# Binding a glycine-rich sheet with a helical minibinder

A β-sheet rich in glycine and alanine offers a binder little to grip. Its small residues leave backbone exposed between scattered hydrophobic side chains, so the chemical problem is to cover a shallow, greasy surface without crowding it or stranding polar groups. The target here is a DUF3575 domain-containing protein from a Gemmatimonadota bacterium, and the binder is a 91-residue minibinder. Every structure and outcome below is a computed view of the interface, and none comes from an experiment.

Target sequence: MALAAGVLAAPGASAQTAPQGVTELSAGAALAWSHRDLYAVELGAGRRSGQARLALAAAGGRLSDGWGGRVEARGQFVLLPFARVGLGWYGGMGAAWMGGAGQRGAVYLTALTGVEHAPGRPRGWFVEVGVGGGVRVSAGMRWRNFPNWWPQ

Starting binder: QLPSPIRGALRFFKFFFEFFLDFADDDDDDDDDDDDFLDELFDKTILVIIFFLLPAAFYYSPEERAEIIDEIFKFLSEPYPLYLEKKERRR

Folding the sequences together gives this model.
């Protein structure tokens, strides 16, 4: 069942003064600690409207004793989505699958918070921490596709 | 500007919580796994409120902050009765 339209109708942003939707891609590294440790490359894609963001992330790399992977769907709220300097805080919840060679995967509910550089610019770094099935730290770069009329 | 972006965040997380709470309720014939899901959902909702929204409220002036904190505690009171109601129906 999909999230309600109310999730995408972020309050406080006027449609006349802000972009309606922004597609984002990310790439970076992820470390996850639980009963097994994962060291991975993480790729993500997301879409946000105003302060609300839905994102998917996939990571693959090494578990303690082999290969491992993690896939996470995240619903996020970005506190200052159009800040052009400084840091933007965000937080969210999601669900993640994590598994590896020779083991069944498991699904976990997650909670996360993070910071990203200048969320109103086309490019910026991010650092994110999540909990659920262990602890995750991710860091990397985020690329944002704003309309041509948006200041760079 | 935006008078209270935290109010928007609370609505966002309220919809997210209630959506998954209804999803768990549809499986009420199964077993104790639904109780674990409800507990995880509640725990994760509380974690995001405490570690993201409550600290973010201190970004605002003292009067705005007090209103935001009051809204946060109202929100925390609202999901807890629904959570207890769902668990009672499963007994």
């Amino acid at each position: 069942m999909a999230l309600a339209a109310g999730v995408l109708a972020a309050p406080g942003a006027s449609a006349q003064t802000a972009p309606q939707g922004v597609t984002e891609l990310s790439a970076g590294a992820a470390l996850a600690w639980s009963h097994r440790d994962l060291y991975a490359v993480e790729l993500g894609a997301g879409r946000r409207s105003g302060q609300a963001r839905l994102a998917l992330a996939a990571a693959g790399g090494r578990l303690s004793d082999g290969w491992g992977g993690r896939v996470e769907a995240r619903g996020q709220f970005v506190l200052l989505p159009f800040a052009r300097v400084g840091l933007g805080w965000y937080g969210g919840m999601g669900a993640a699958w994590m598994g590896g060679a020779g083991q069944r995967g498991a699904v976990y509910l997650t909670a996360l918070t993070g910071v990203e550089h200048a969320p109103g610019r086309p490019r910026g770094w991010f650092v994110e921490v999540g909990v659920g099935g262990g602890v995750r730290v991710s860091a990397g770069m985020r690329w944002r596709n704003f309309p041509n009329w948006w200041p760079q | 500007q935006l008078p209270s972006p935290i109010r928007g965040a609370l609505r966002f997380f309220k919809f997210f919580f209630e959506f998954f709470l209804d999803f768990a309720d549809d499986d009420d014939d199964d077993d104790d796994d639904d109780d674990d899901f409800l507990d995880e959902l509640f725990d994760k909702t509380i974690l995001v409120i405490i570690f993201f929204l409550l600290p973010a409220a201190f970004y605002y002036s003292p009067e705005e902050r007090a209103e935001i904190i009051d809204e946060i505690f109202k929100f925390l009171s609202e999901p807890y009765p629904l959570y207890l109601e769902k668990k009672e129906r499963r007994r």

Each mutant is built from and compared with the working design, the best binder up to that point. Edits are always in the binder, and target residues are marked as such.

## Helix 2 and the outlying positions

K44M+Y60F edits a helix 2 lysine that lies across target L109, T110, A111 and V131, and a loop tyrosine with no stable contact. Carrying both, the binder is predicted to bind worse, and the working design stays. The mutant has no reliable placement on the target. Methionine keeps a long hydrocarbon stem but lacks the charged tip, which may matter, although Y60F could also be responsible.

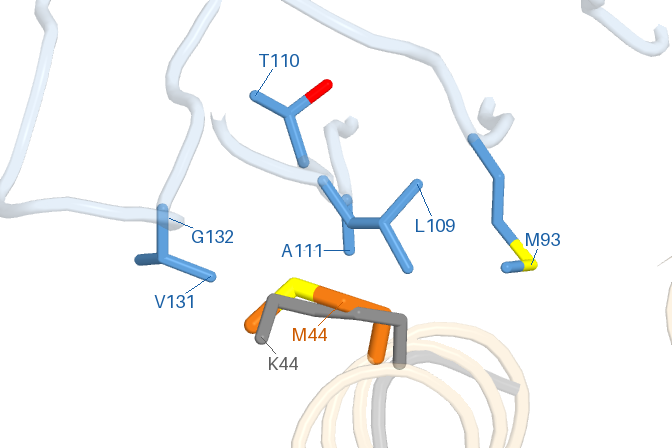
K44M beside target L109, T110, A111 and V131, with the old side chain gray, the new one orange and target residues blue. Only one of the repeated predictions is pictured each time, with dashes for its possible hydrogen bonds; a bond that most other predictions lack is treated as absent in the text.

In L2I+G8A+I50P, G8 of helix 1 grazes target F77, while L2 and I50 make no lasting contact. The predicted change in binding is a decrease, so the edits are dropped. No dependable pose emerges. Proline inside helix 2 removes a backbone hydrogen bond, making I50P a plausible culprit.

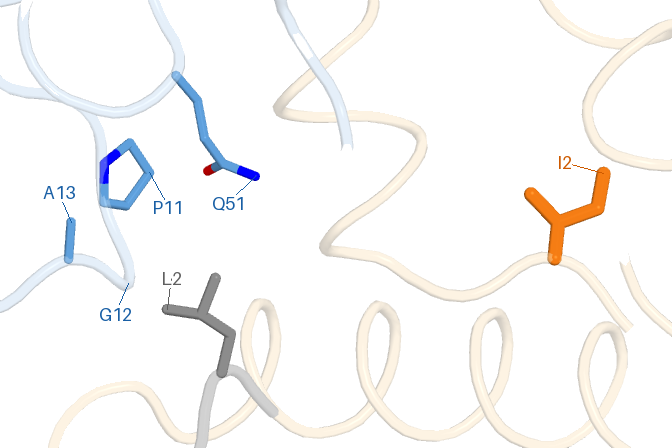
L2I, laid onto the earlier design's pose, near target P11, G12, A13 and Q51.

L41A shortens a helix 2 leucine that only brushes target M93 and L109. Following this edit, the target is expected to be bound better, and the mutant becomes the working design. A41 still brushes the same residues, but its surroundings change: binder F13 reaches target G91, F20 reaches target M93, and E40 hydrogen-bonds to the backbone of target L109. Removing bulk probably lets these side chains settle against the sheet.

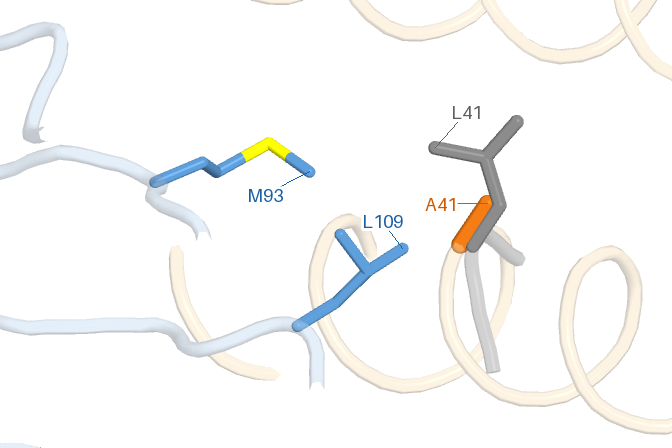
L41A beside target M93 and L109.

## Helix 1 and the aromatic face

K14G+F16L+D27A changes F16, in light contact with target M93, and two charged residues with no regular target partner. Set against the working design, its predicted binding is far inferior, and it is discarded. The mutant cannot be placed with confidence. Glycine at 14 may loosen helix 1, but the edits are not separated.

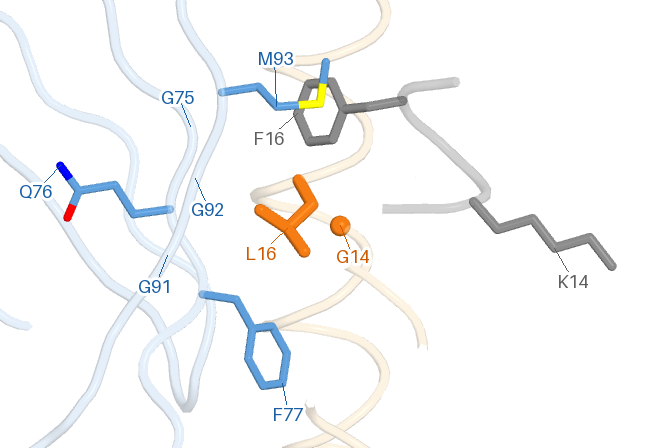
F16L and K14G, laid onto the earlier design's pose, near target G75, F77 and M93.

G8A+F16L+L47I alters three marginal contacts: G8 with target F77, F16 with target M93, and L47 with target A111 and V131. Once these edits are introduced, the modelled interaction strengthens, and all are carried forward. A8 now rests on target F77, L16 on target G75 and M93, and I47 on target A111 and V131. Modest aliphatic groups seem to fit this shallow surface, though no single edit can claim the gain. G8A and F16L each appeared in an earlier unsuccessful mutant, so a combination's failure need not condemn its parts.

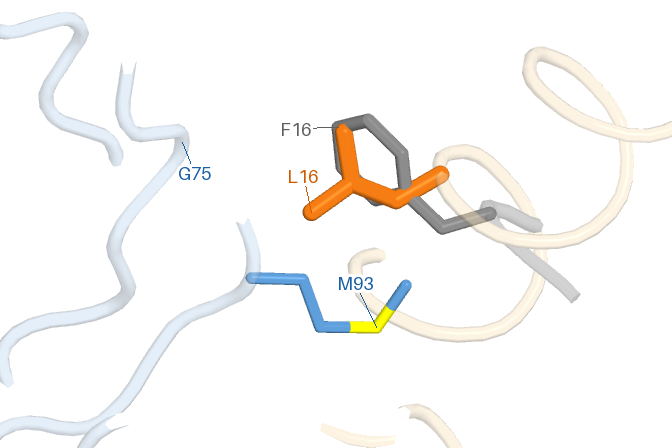
F16L beside target G75 and M93.

In P5M+L16Y+F52Y, P5 skims target Q51, F77 and L79, and L16 sits on target G75 and M93. F52, in helix 2, covers target F77, L79, W89, Y90 and G91. The combination reads as a large loss for predicted binding and is not kept. M5 meets target L80, Y16 retains only target M93, and Y52 hydrogen-bonds to the backbone of target F77. Elsewhere, binder F12 leaves target A52, and E40 loses its bond to target L109. The new hydrogen bond apparently cannot offset the disturbed packing.

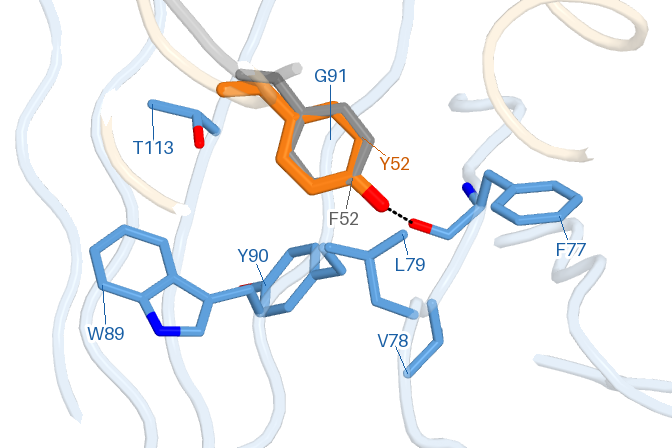
F52Y among target F77, L79, W89, Y90 and G91.

F12Y+L16P+F20L runs along one face of helix 1. F12 covers target A52, G75, Q76 and F77, L16 meets target G75 and M93, and F20 lies on target M93, G94 and L109. With these edits the binder is predicted to bind far worse, so they are dropped. No trustworthy pose remains. A mid-helix proline could distort the whole face, and the added hydroxyl and missing ring may contribute.

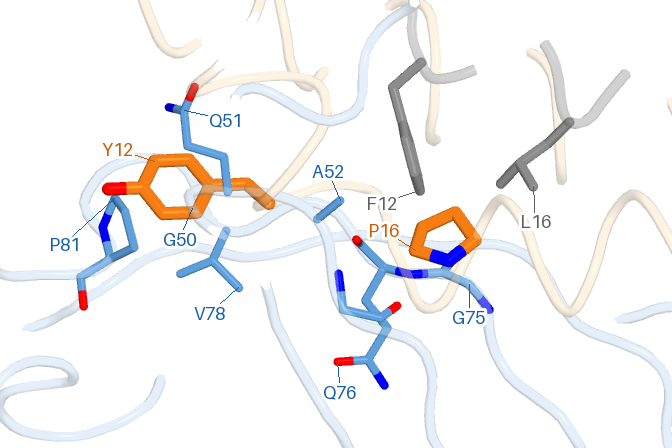
F12Y and L16P, laid onto the earlier design's pose, near target A52, G75 and Q76.

F20M+K44L+F52Q replaces F20 over target M93, G94 and L109, K44 over target L109, T110 and A111, and F52 in the patch around target W89. The computed change in binding is a large decrease, and the working design stands. The mutant finds no convincing position. Losing two aromatic rings probably strips away much hydrophobic coverage, but the damage cannot be apportioned.

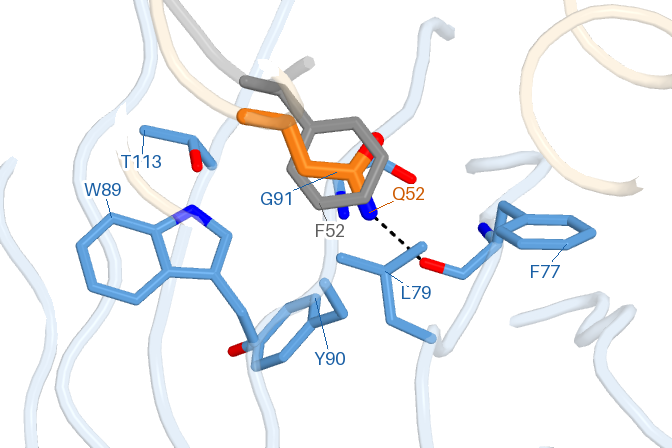
F52Q near target F77, L79, W89, Y90 and G91.

F20K changes only the ring lying on target M93, G94 and L109. After this edit, the target is expected to be bound far worse, and F20 is retained. Again the placement is uncertain, but this time a single edit is responsible. Lysine likely trades a flat, nonpolar cover for a charge that these target residues cannot easily satisfy.

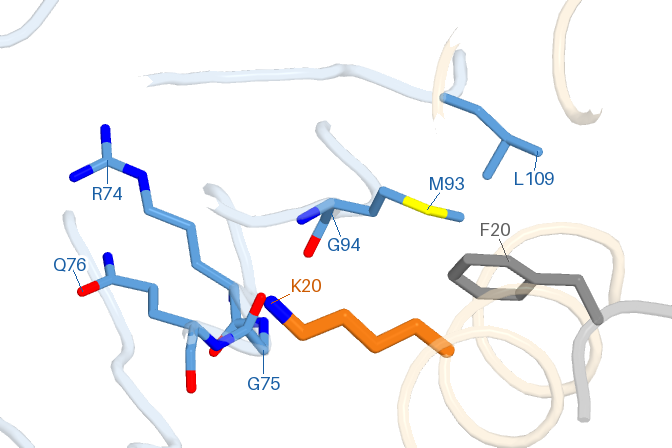
F20K, laid onto the earlier design's pose, near target M93, G94 and L109.

## The rim of the interface

F51G+P79V edits binder F51, which grazes target T113, and binder P79, a helix 3 residue without a stable contact. Compared with the working design, its predicted binding is superior, and both edits are adopted. Neither new residue touches the target consistently, so the contacts do not explain the gain.

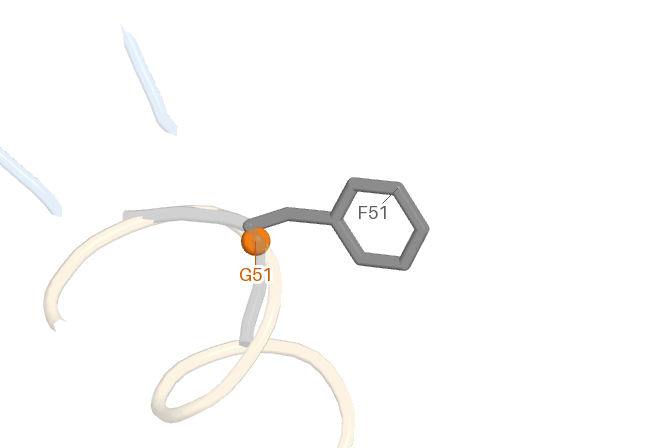
F51G, with no target residue close enough to be drawn.

In S4P+P5S+F37L, S4 has no steady partner, P5 skims target Q51, F77 and L79, and F37 leans on target L109. With these edits in place, the modelled interaction strengthens, and the mutant becomes the working design. S5 hydrogen-bonds to target Q51, while P4 stays clear of the target. L37 only brushes target V107 and L109, and binder F20 gains contact with target G94. A polar partner may suit the glutamine, and proline is usually comfortable at the start of a helix, but neither effect is isolated.

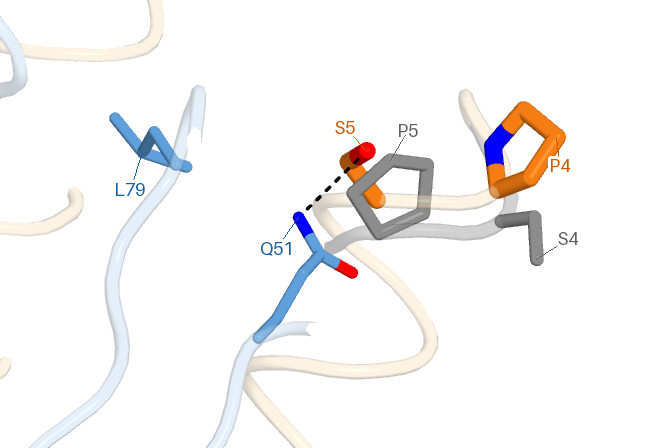
P5S and S4P near target Q51 and L79.

## The glycine patch and its neighbours

L16F+V48Y enlarges L16, on target G75 and M93, and V48, on target G91, G92 and M93. This looks like a large loss for predicted binding, and the pair is dropped. Y48 touches the same residues as the valine, but the pose shifts and F16 has no stable contact. Binder I6 and F52 pick up target F77, and A56 picks up target L79. Meanwhile A8 leaves target F77, and F12 leaves target A52 and G75. The added bulk probably pushes the helices out of register.

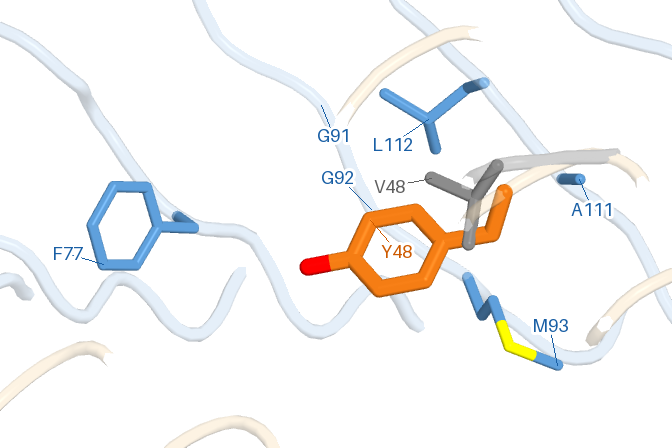
V48Y over target G91, G92 and M93.

S5P+K44V+V48A changes the serine bonded to target Q51, the lysine spanning target L109 to A111 and V131, and the valine over target G91 to M93. Carrying these edits, the binder is predicted to bind worse, and none is kept. P5 cannot make the hydrogen bond, V44 falls short of target V131, and A48 merely grazes target G92, M93 and A111. Binder F13 also moves from target F77 to M93. The shorter side chains may leave the surface underfilled.

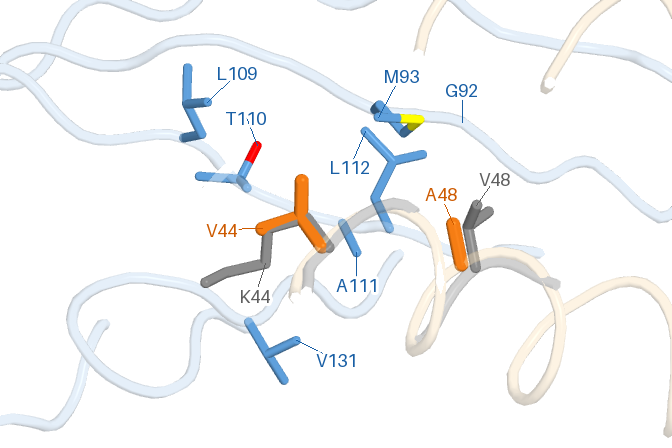
K44V and V48A near target G92, M93, L109, A111 and V131.

A56K lengthens a helix 2 alanine in faint contact with target L79 and W89. The predicted effect on binding is a decrease, so alanine stays. K56 lies against target L79 and binder F23 reaches target V107, but K44 loses target V131. A long, charged side chain at this hydrophobic edge may nudge the helix out of place.

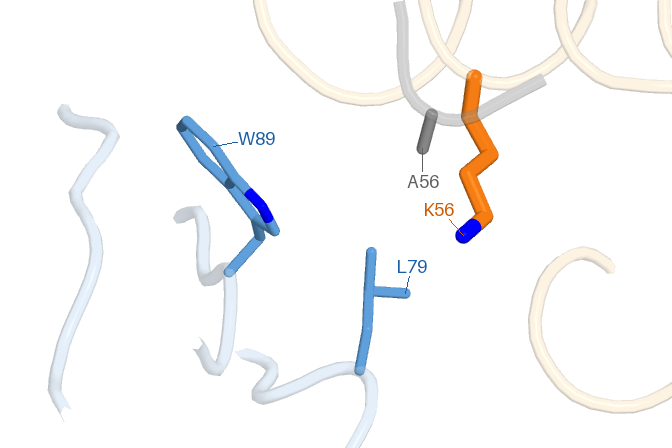
A56K beside target L79 and W89.

I46V trims a helix 2 residue with no lasting target contact. Following the edit, the target is expected to be bound about as well as before, and the working design is unchanged. V46 likewise stays off the target, which probably makes the missing carbon unimportant.

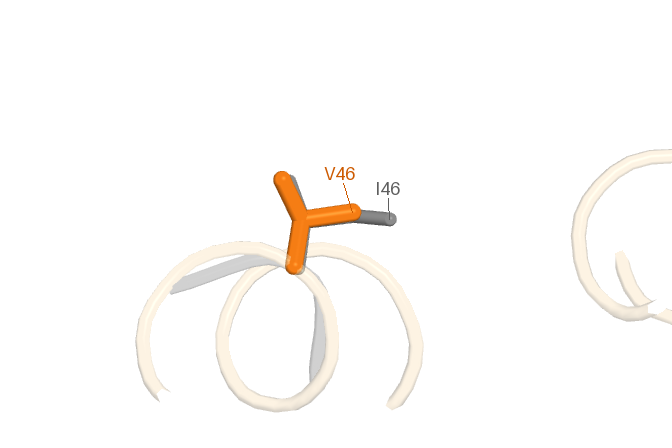
I46V, with no target residue close enough to be drawn.

F12Q+F13L+F15W edits three helix 1 rings: F12 on target V7, A52 and G75 to F77, F13 on target F77, G91 and G92, and F15 on target G6. Set against the working design, its predicted binding is far inferior, and it is discarded. Q12 keeps only target F77, L13 touches target F77 and M93, and W15 makes no stable contact. Binder A8 leaves target F77, and S5 now bonds to target Q51 through its backbone. Phenylalanine rings can lie flat over glycines, and these replacements appear to lose that fit.

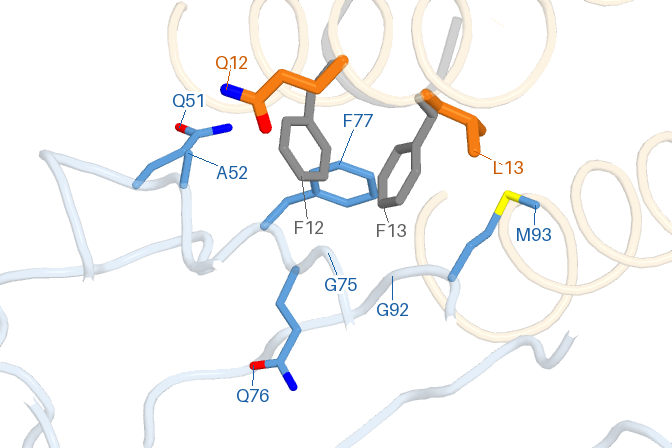
F12Q and F13L near target A52, G75, Q76, F77, G92 and M93.

## What this surface wants

The best design overall carries S4P+P5S+G8A+F16L+F37L+L41A+L47I+F51G+P79V. It is predicted to bind far better than the starting binder, with a confidently modelled interface.

Final binder: QLPPSIRAALRFFKFLFEFFLDFADDDDDDDDDDDDLLDEAFDKTIIVIIGFLLPAAFYYSPEERAEIIDEIFKFLSEVYPLYLEKKERRR

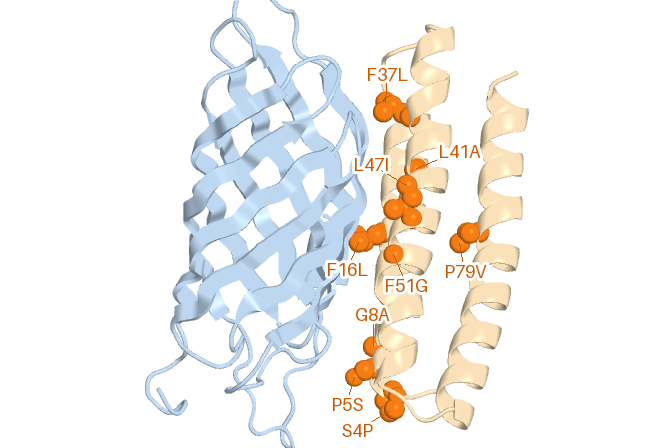
The whole final complex, with the target pale blue, the binder pale orange and side chains that differ from the start as orange spheres.

The predictions favor flat aromatic rings over the target's glycine-rich strands. Binder F12 and F13 flank target F77, F20 covers target M93, G94 and L109, and F52 sits by target L79 and W89. Around them, modest aliphatic side chains fill the gaps: A8 and A9 on target F77, L16 and V48 around target M93, and I47 on target A111 and V131. Alanine is preferred to leucine at 41.

The favored polar residues are S5, bonding to target Q51, E40, bonding to the backbone of target L109, and K44, whose long stem reaches target V131.

The predictions argue most directly against lysine at 20 or 56. With less certainty, because the edits came in groups, they also discourage mid-helix proline, aromatic bulk at 16 and 48, polar replacements at 12 and 52, and replacing K44.